# Substitutions in a minibinder against UPF0235 protein DEO34_05110

The target was UPF0235 protein DEO34_05110 from Gammaproteobacteria.

Target sequence: MSVRNIQFSLRPRIIKEFFALHKNGDELPVWLIWKHEGWLVQLAIRSGARETRADGVLNDRLKLFVKAPPIEGRANQTIIAAIAEAVDTTRSGVQLVSGLKSKQKSVRIELPREAGMRLSQQLASIGH

Starting sequence of the 85-residue minibinder: SREERRYRREIRKTLEDYRRIARQMLKNARFFGGARGRRYYRAAKEALRSREKHRRAFRRARTLEELERVHSESLADLERIAKSV

A model of the two together, with the target as the first chain:
Amino acid sequence: MSVRNIQFSLRPRIIKEFFALHKNGDELPVWLIWKHEGWLVQLAIRSGARETRADGVLNDRLKLFVKAPPIEGRANQTIIAAIAEAVDTTRSGVQLVSGLKSKQKSVRIELPREAGMRLSQQLASIGH
Amino acid sequence: SREERRYRREIRKTLEDYRRIARQMLKNARFFGGARGRRYYRAAKEALRSREKHRRAFRRARTLEELERVHSESLADLERIAKSV
Repeated sequence: MSVRNIQFSLRPRIIKEFFALHKNGDELPVWLIWKHEGWLVQLAIRSGARETRADGVLNDRLKLFVKAPPIEGRANQTIIAAIAEAVDTTRSGVQLVSGLKSKQKSVRIELPREAGMRLSQQLASIGH
Repeated sequence: SREERRYRREIRKTLEDYRRIARQMLKNARFFGGARGRRYYRAAKEALRSREKHRRAFRRARTLEELERVHSESLADLERIAKSV
């Protein structure tokens, strides 16, 4: 059935409603948690990469390729530096809080609660 | 005809909007992860498949009635897919 005026106004409405709901949604990703007056980032690390970059989610963690040898300390330093740069804070505001020798790491970021949505976008975009 | 040109213009806009929502859905799939992320990923794939189906129908359409059908069907699918997430 042709509904000329309704059909020509429907597309803009569909699109407006979709982006209002889904563009930078008001929910945080599973790998970014507010706790203990800071942000906890759950990471799945892959060392030895050509470039440091985020690559989606693996086992409910942000997958992060890291340009560093798989030597303890080197990868961790690279991770802290990349995160601090990505979220525009100092290295002292970014701390490895678990997973020192593990590919499953957690990092704390000392930024306010209001930063959550911004942080999620900056972190997901590392290396882009 | 003028009416045919109007429908062709609107269908092209619809096909581009398929791309826009699919791109956002893929971004969200990467962003959220988990079951929510998988839901976005599946919806994005469906959007791209639906877009290609309707693009082919659009290319084949020769009459006003055919253009009206492509317009109506592509919008119905776009709405259903957009609301699936």

All structures and binding outcomes described here came from computation, not experiment.

## L to Y at position 75

In the candidate with L to Y at position 75, in the binder's third helix, predicted recognition of the target was essentially intact. Leucine had rested against target L10 and R11, while the larger tyrosine lay against R11 and I14. A few contacts formed elsewhere, but binder A82 left target F18. The exchanges appeared to balance, and the starting design remained the baseline.

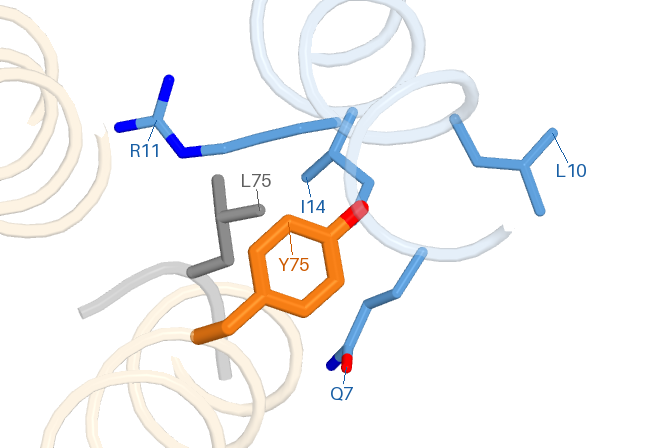
L to Y at binder position 75, with the old side chain in gray, the new one in orange, and target Q7, L10, R11 and I14 in blue. Dashes in these pictures mark polar contacts in a single prediction; the description keeps to bonds found in a majority of the models.

## I to H at position 21

With I to H at position 21, in the first helix, predicted binding went down. Isoleucine had packed against target F18, whereas the histidine candidate could not be placed reliably on the target. A polar ring was probably a poor replacement for a branched hydrocarbon beside phenylalanine. Isoleucine was retained.

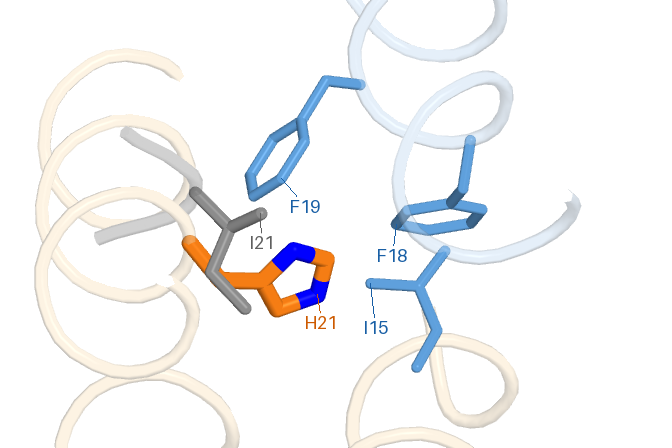
I to H at binder position 21, with target I15, F18 and F19.

## R to Q at position 30

The model returned essentially unaltered binding for R to Q at position 30, late in the first helix. Arginine had leaned on target G56 and H128, and glutamine instead formed a hydrogen bond to target S125. The positive charge seemed dispensable in this background, but removing it offered no advantage, so the baseline stood.

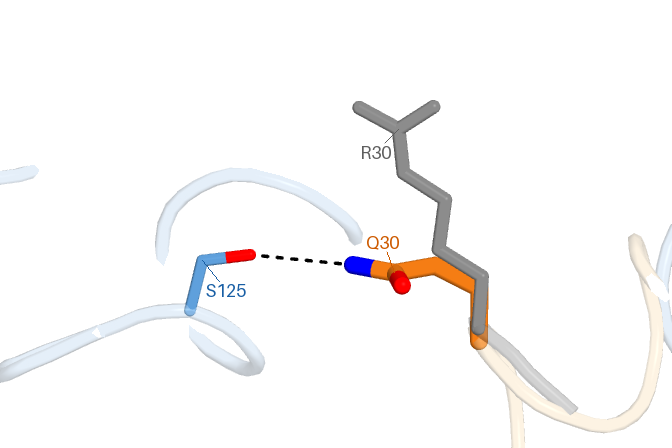
R to Q at binder position 30, with target S125 and the old binder laid onto the new pose.

## F to R at position 32

With F to R at position 32, at the end of the first helix, the candidate was expected to bind about as well as the baseline. Both side chains packed against target E27. Arginine added a hydrogen bond to that residue's backbone, while binder F31 lost its contact with target P29, perhaps offsetting the gain. The substitution was not kept.

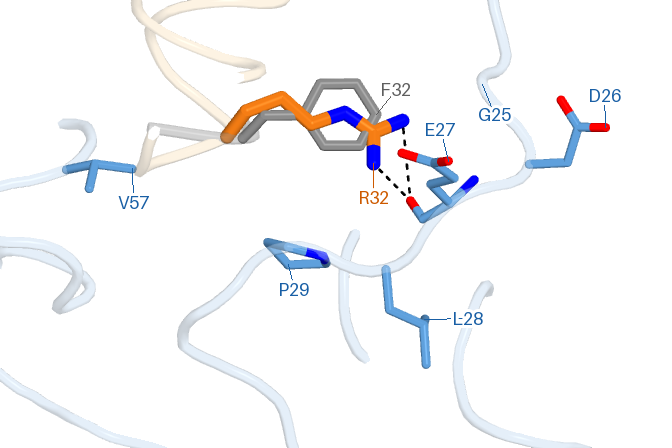
F to R at binder position 32, with target G25 through P29 and V57.

## R to Y at position 20 and L to Q at position 75

On this prediction, R to Y at position 20 with L to Q at position 75 made binding weaker. In the baseline, R20 in the binder's first helix lay against target F19, and binder L75 against target L10 and R11. The candidate had no dependable bound arrangement. Polar glutamine may have spoiled a nonpolar contact, but the tyrosine could also have been responsible. Neither was adopted.

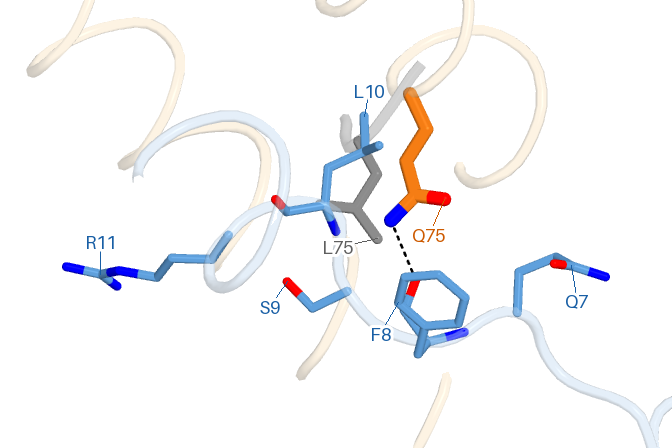
L to Q at binder position 75, with target Q7 through R11.

## K to A at position 27 and L to F at position 75

Under K to A at position 27 and L to F at position 75, computed affinity moved downward. Binder K27, in the first helix, had made no consistent target contact, while L75 had touched target L10 and R11. The candidate's placement was uncertain, and the old contacts did not explain the loss, particularly as tyrosine had been tolerated at position 75. The baseline was unchanged.

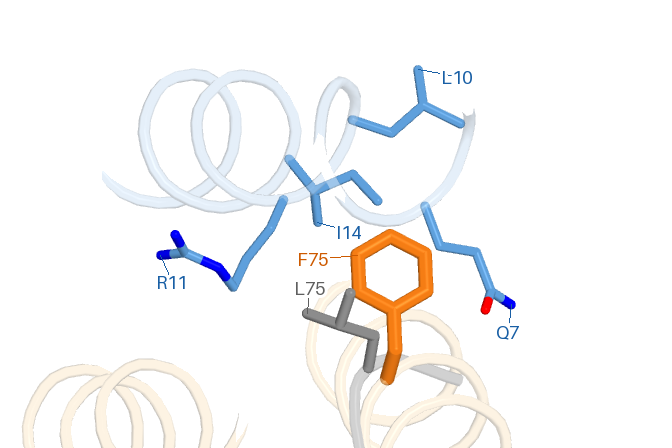
L to F at binder position 75, with target Q7, L10, R11 and I14.

## K to W at position 13 and D to E at position 17

In the candidate with K to W at position 13 and D to E at position 17, both in the first helix, predicted recognition was poorer. Binder K13 had touched target R11 despite their like charges. Binder D17 had formed a salt bridge with that arginine and packed against target I15. No trustworthy complex emerged for the candidate. Tryptophan's bulk or glutamate's extra length may have disturbed the fit, and both were discarded.

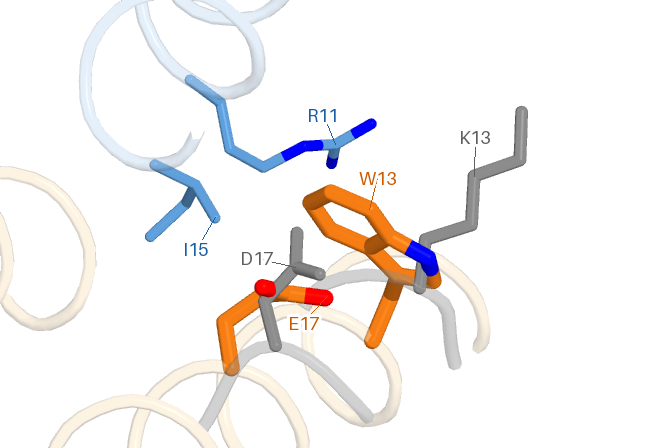
K to W at binder position 13 and D to E at position 17, with target R11 and I15.

## K to Q at position 13 and A to L at position 82

With K to Q at position 13 and A to L at position 82, predicted binding fell. Glutamine removed the like charge beside target R11, while leucine enlarged a third-helix residue that had touched target F18. Crowding was one possibility and loss of useful lysine packing another, but the modelled complex was too uncertain to distinguish them. The pair was dropped.

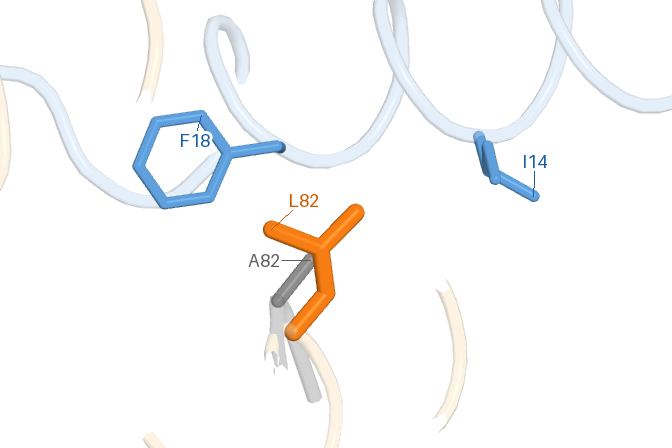
A to L at binder position 82, with target I14 and F18.

## Q to R at position 24

The model returned improved binding for Q to R at position 24, in the first helix. Glutamine had packed against target F18, F19 and K23. Arginine kept the aromatic contacts and formed a hydrogen bond to the backbone of target H22, while binder R30 gained a backbone hydrogen bond with target V57.

Arginine probably suited this site because it can lie along aromatic rings while its tip donates a hydrogen bond to a backbone carbonyl. This candidate became the baseline.

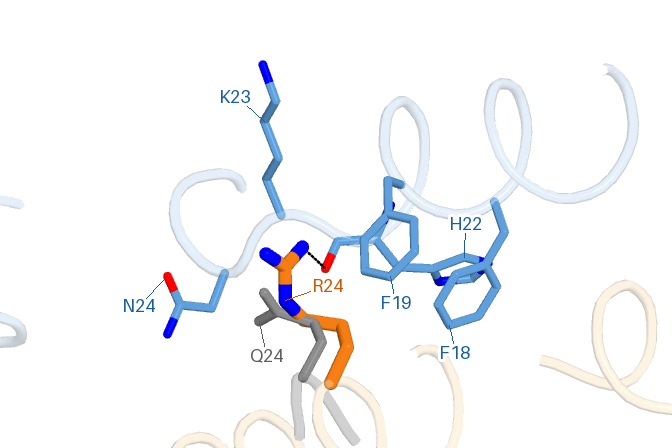
Q to R at binder position 24, with target F18, F19, H22, K23 and N24.

## F to Y at position 32 and L to F at position 78

With F to Y at position 32 and L to F at position 78 in place, the candidate was expected to bind far better. In the baseline, binder F32 packed against target N24 and E27 and shared a backbone hydrogen bond with target V30. Tyrosine preserved the E27 and V30 contacts and added hydrogen bonds to the target's D26 side chain and the backbone of K23, G25 and D26. Its hydroxyl appeared well matched to this polar loop.

In the third helix, binder L78 had only grazed target R11 and I15, whereas the larger phenylalanine packed against target I14. Binder K27 and N28 also engaged target N24, and binder R6 bonded to target N5, although binder A82 left target F18. The benefit could not be divided between the substitutions, and both entered the baseline.

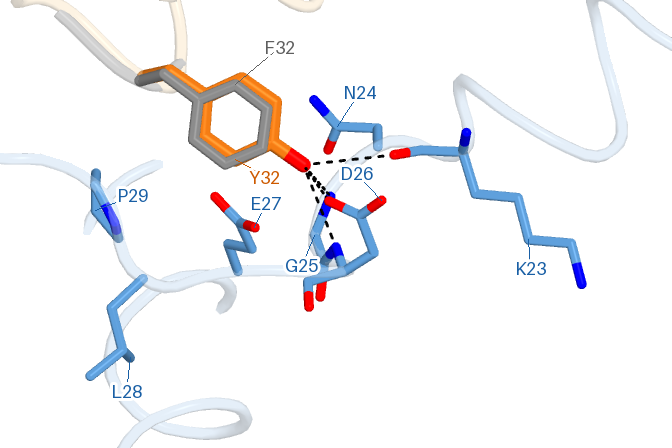
F to Y at binder position 32, with target K23 through P29.

## E to K at position 3 and K to I at position 27

On this prediction, E to K at position 3 with K to I at position 27 made binding far weaker. Near the start of the first helix, a salt bridge to target R4 gave way to a pairing of like charges. At position 27, packing shifted from target N24 to G25, and binder N28 also lost its hold on N24. Repulsion, a loosened loop contact or both could have explained the decline. Neither substitution was retained.

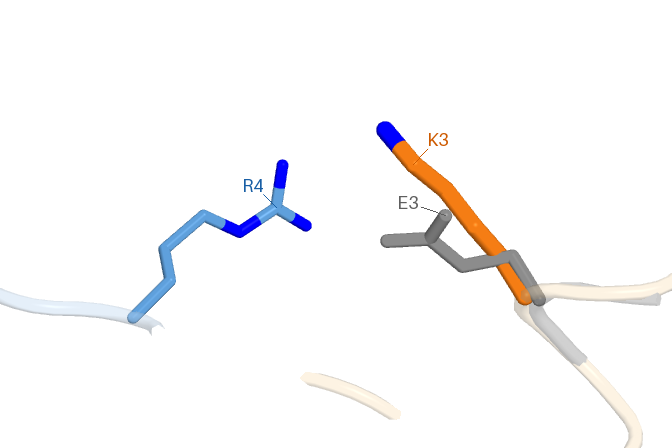
E to K at binder position 3, with target R4 and the old binder laid onto the new pose.

## E to A at position 3 and E to S at position 10

Under E to A at position 3 and E to S at position 10, computed affinity hardly moved. These first-helix glutamates had formed salt bridges with target R4 and R11, respectively. Alanine made no lasting contact, and serine kept only the packing against target F8. Binder D17 gained packing against target R11, perhaps compensating.

Those salt bridges thus seemed dispensable, suggesting that the preceding candidate had suffered from more than the loss of a glutamate. The baseline stood.

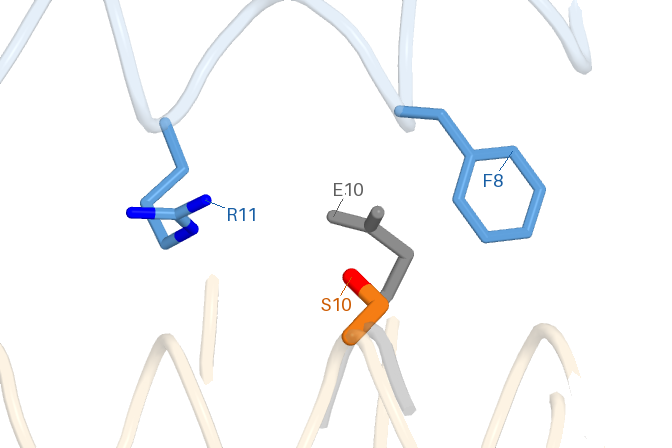
E to S at binder position 10, with target F8 and R11.

## F to Y at position 31 and Y to F at position 32

In the candidate with F to Y at position 31 and Y to F at position 32, predicted recognition was far poorer. Binder F31 had nestled between the target's loop residues N24, G25 and P29 and its helical residues S120, Q121 and A124. Tyrosine there bonded to S120 but lost N24 and Q121. At position 32, phenylalanine kept only the packing against target E27. Moving the hydroxyl to the adjacent ring altered both sites, so either could have contributed. The swap was rejected.

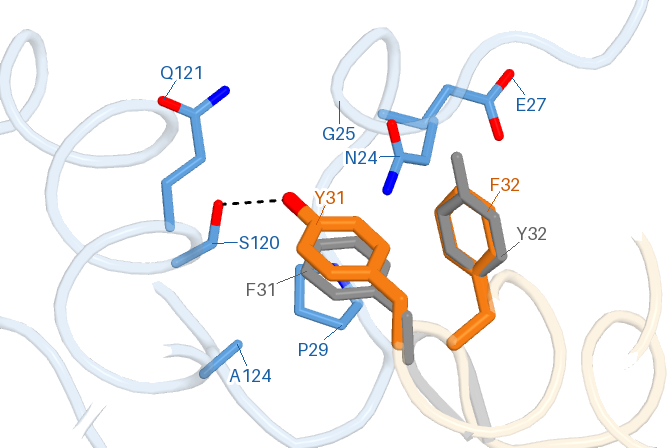
F to Y at binder position 31 and Y to F at position 32, with target N24, G25, E27, P29, S120, Q121 and A124.

## F to L at position 31 and E to Y at position 79

With F to L at position 31 and E to Y at position 79, predicted binding dropped sharply. Leucine preserved the backbone hydrogen bond to target W31, but of phenylalanine's broad packing only the contact with target S120 survived. Binder R30 also lost its salt bridge to target D55. At position 79, in the third helix, both side chains touched target I14. The contacts pointed toward an underfilled site at position 31, though that substitution was not tested alone. The baseline was kept.

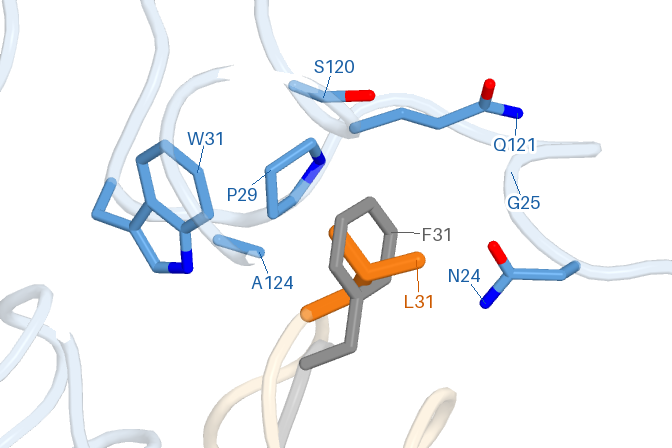
F to L at binder position 31, with target N24, G25, P29, W31, S120, Q121 and A124.

## Y to R at position 40

The model returned severely impaired binding for Y to R at position 40, in the second helix. Tyrosine had both packed against target H22 and formed a hydrogen bond to it. The arginine candidate could not be positioned with confidence. A flexible, charged chain probably could not stand in for a rigid ring with a well-placed hydroxyl, and tyrosine stayed.

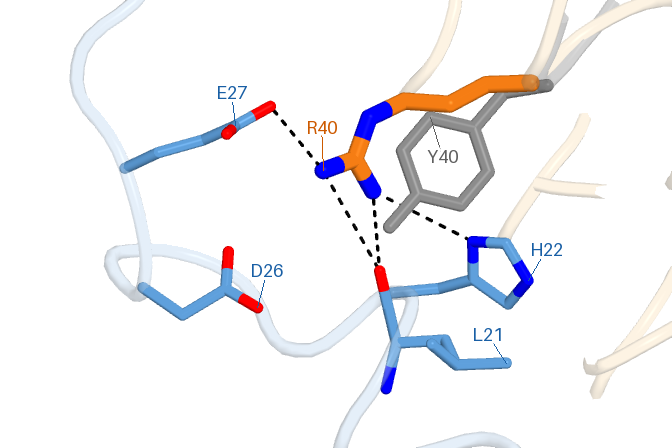
Y to R at binder position 40, with target L21, H22, D26 and E27.

## R to K at position 24

With R to K at position 24 in place, the candidate was expected to bind less well. Lysine still lay against target F18 and F19 but lacked the hydrogen bond to the backbone of target H22, and binder K27 and N28 lost contact with target N24. Since the charge was conserved, arginine's reach and hydrogen-bonding geometry seemed to be what mattered. Arginine was retained.

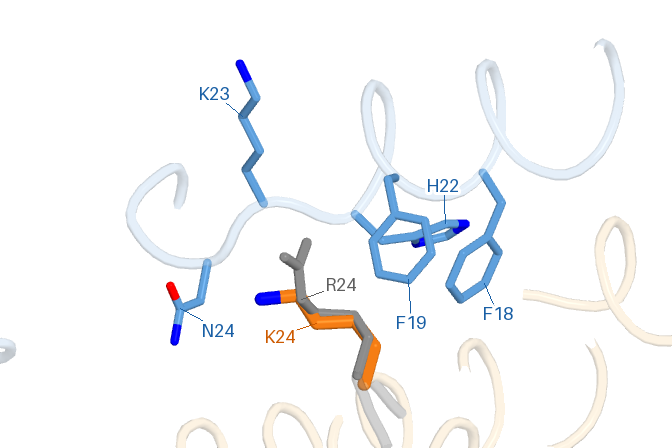
R to K at binder position 24, with target F18, F19, H22, K23 and N24.

## F to Y at position 31

On this prediction, F to Y at position 31 alone made binding far weaker. Tyrosine kept most of phenylalanine's packing and added a hydrogen bond to target S120, but lost target A124. Binder K27 left target N24, and the hydrogen bonds from binder N28 and R6 to target N24 and N5 disappeared.

Accommodating the hydroxyl may have shifted a snug interface, at a cost greater than the new bond repaid. This substitution could therefore have accounted for much of the loss in the earlier swap with position 32. It was not adopted.

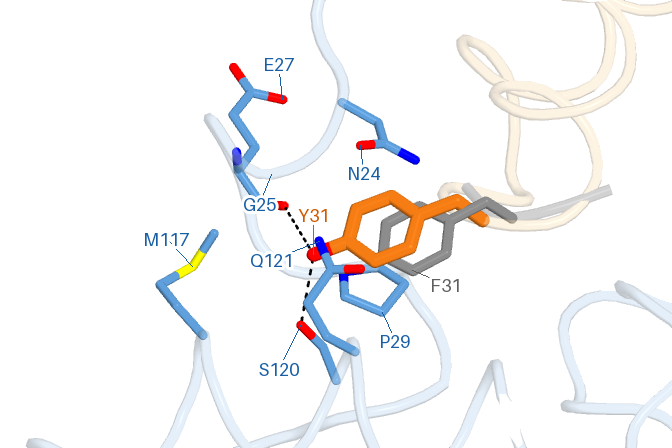
F to Y at binder position 31, with target N24, G25, E27, P29, M117, S120 and Q121.

## Q to R at position 24, F to Y at position 32 and L to F at position 78

The best design carried these three substitutions. It had a confidently modelled interface and was predicted to bind far better than the starting design.

Final sequence: SREERRYRREIRKTLEDYRRIARRMLKNARFYGGARGRRYYRAAKEALRSREKHRRAFRRARTLEELERVHSESLADFERIAKSV

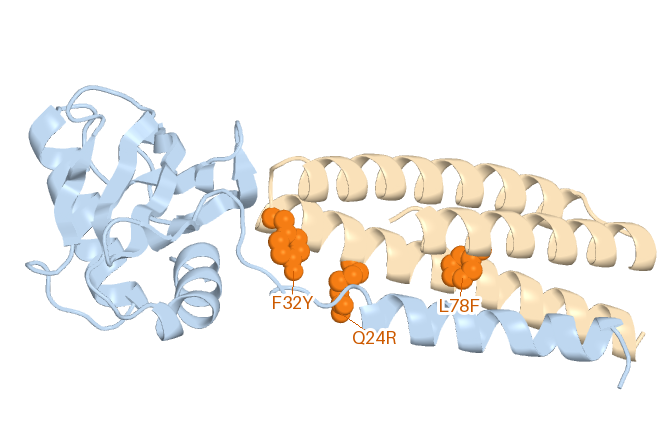
The whole final complex, with the target in pale blue, the binder in pale orange and the side chains that differ from the start as orange spheres.

The predictions favored a close fit to the target loop running from H22 to W31. On the binder, this meant arginine at position 24 to span target F18, F19 and the H22 backbone, phenylalanine at 31 to sit between loop and helix, and tyrosine at 40 against target H22. Tyrosine at 32, bonding to the loop, and phenylalanine at 78, against target I14, were favored as a pair. Nonpolar isoleucine was preferred at 21, whereas positions 3, 10, 30 and 75 each tolerated some change.

The predictions disfavored histidine at binder position 21, lysine at 24, tyrosine at 31 and arginine at 40. Paired substitutions also cautioned, less directly, against a smaller side chain at 31, added bulk at 13, 17 or 82, and a positive charge facing target R4.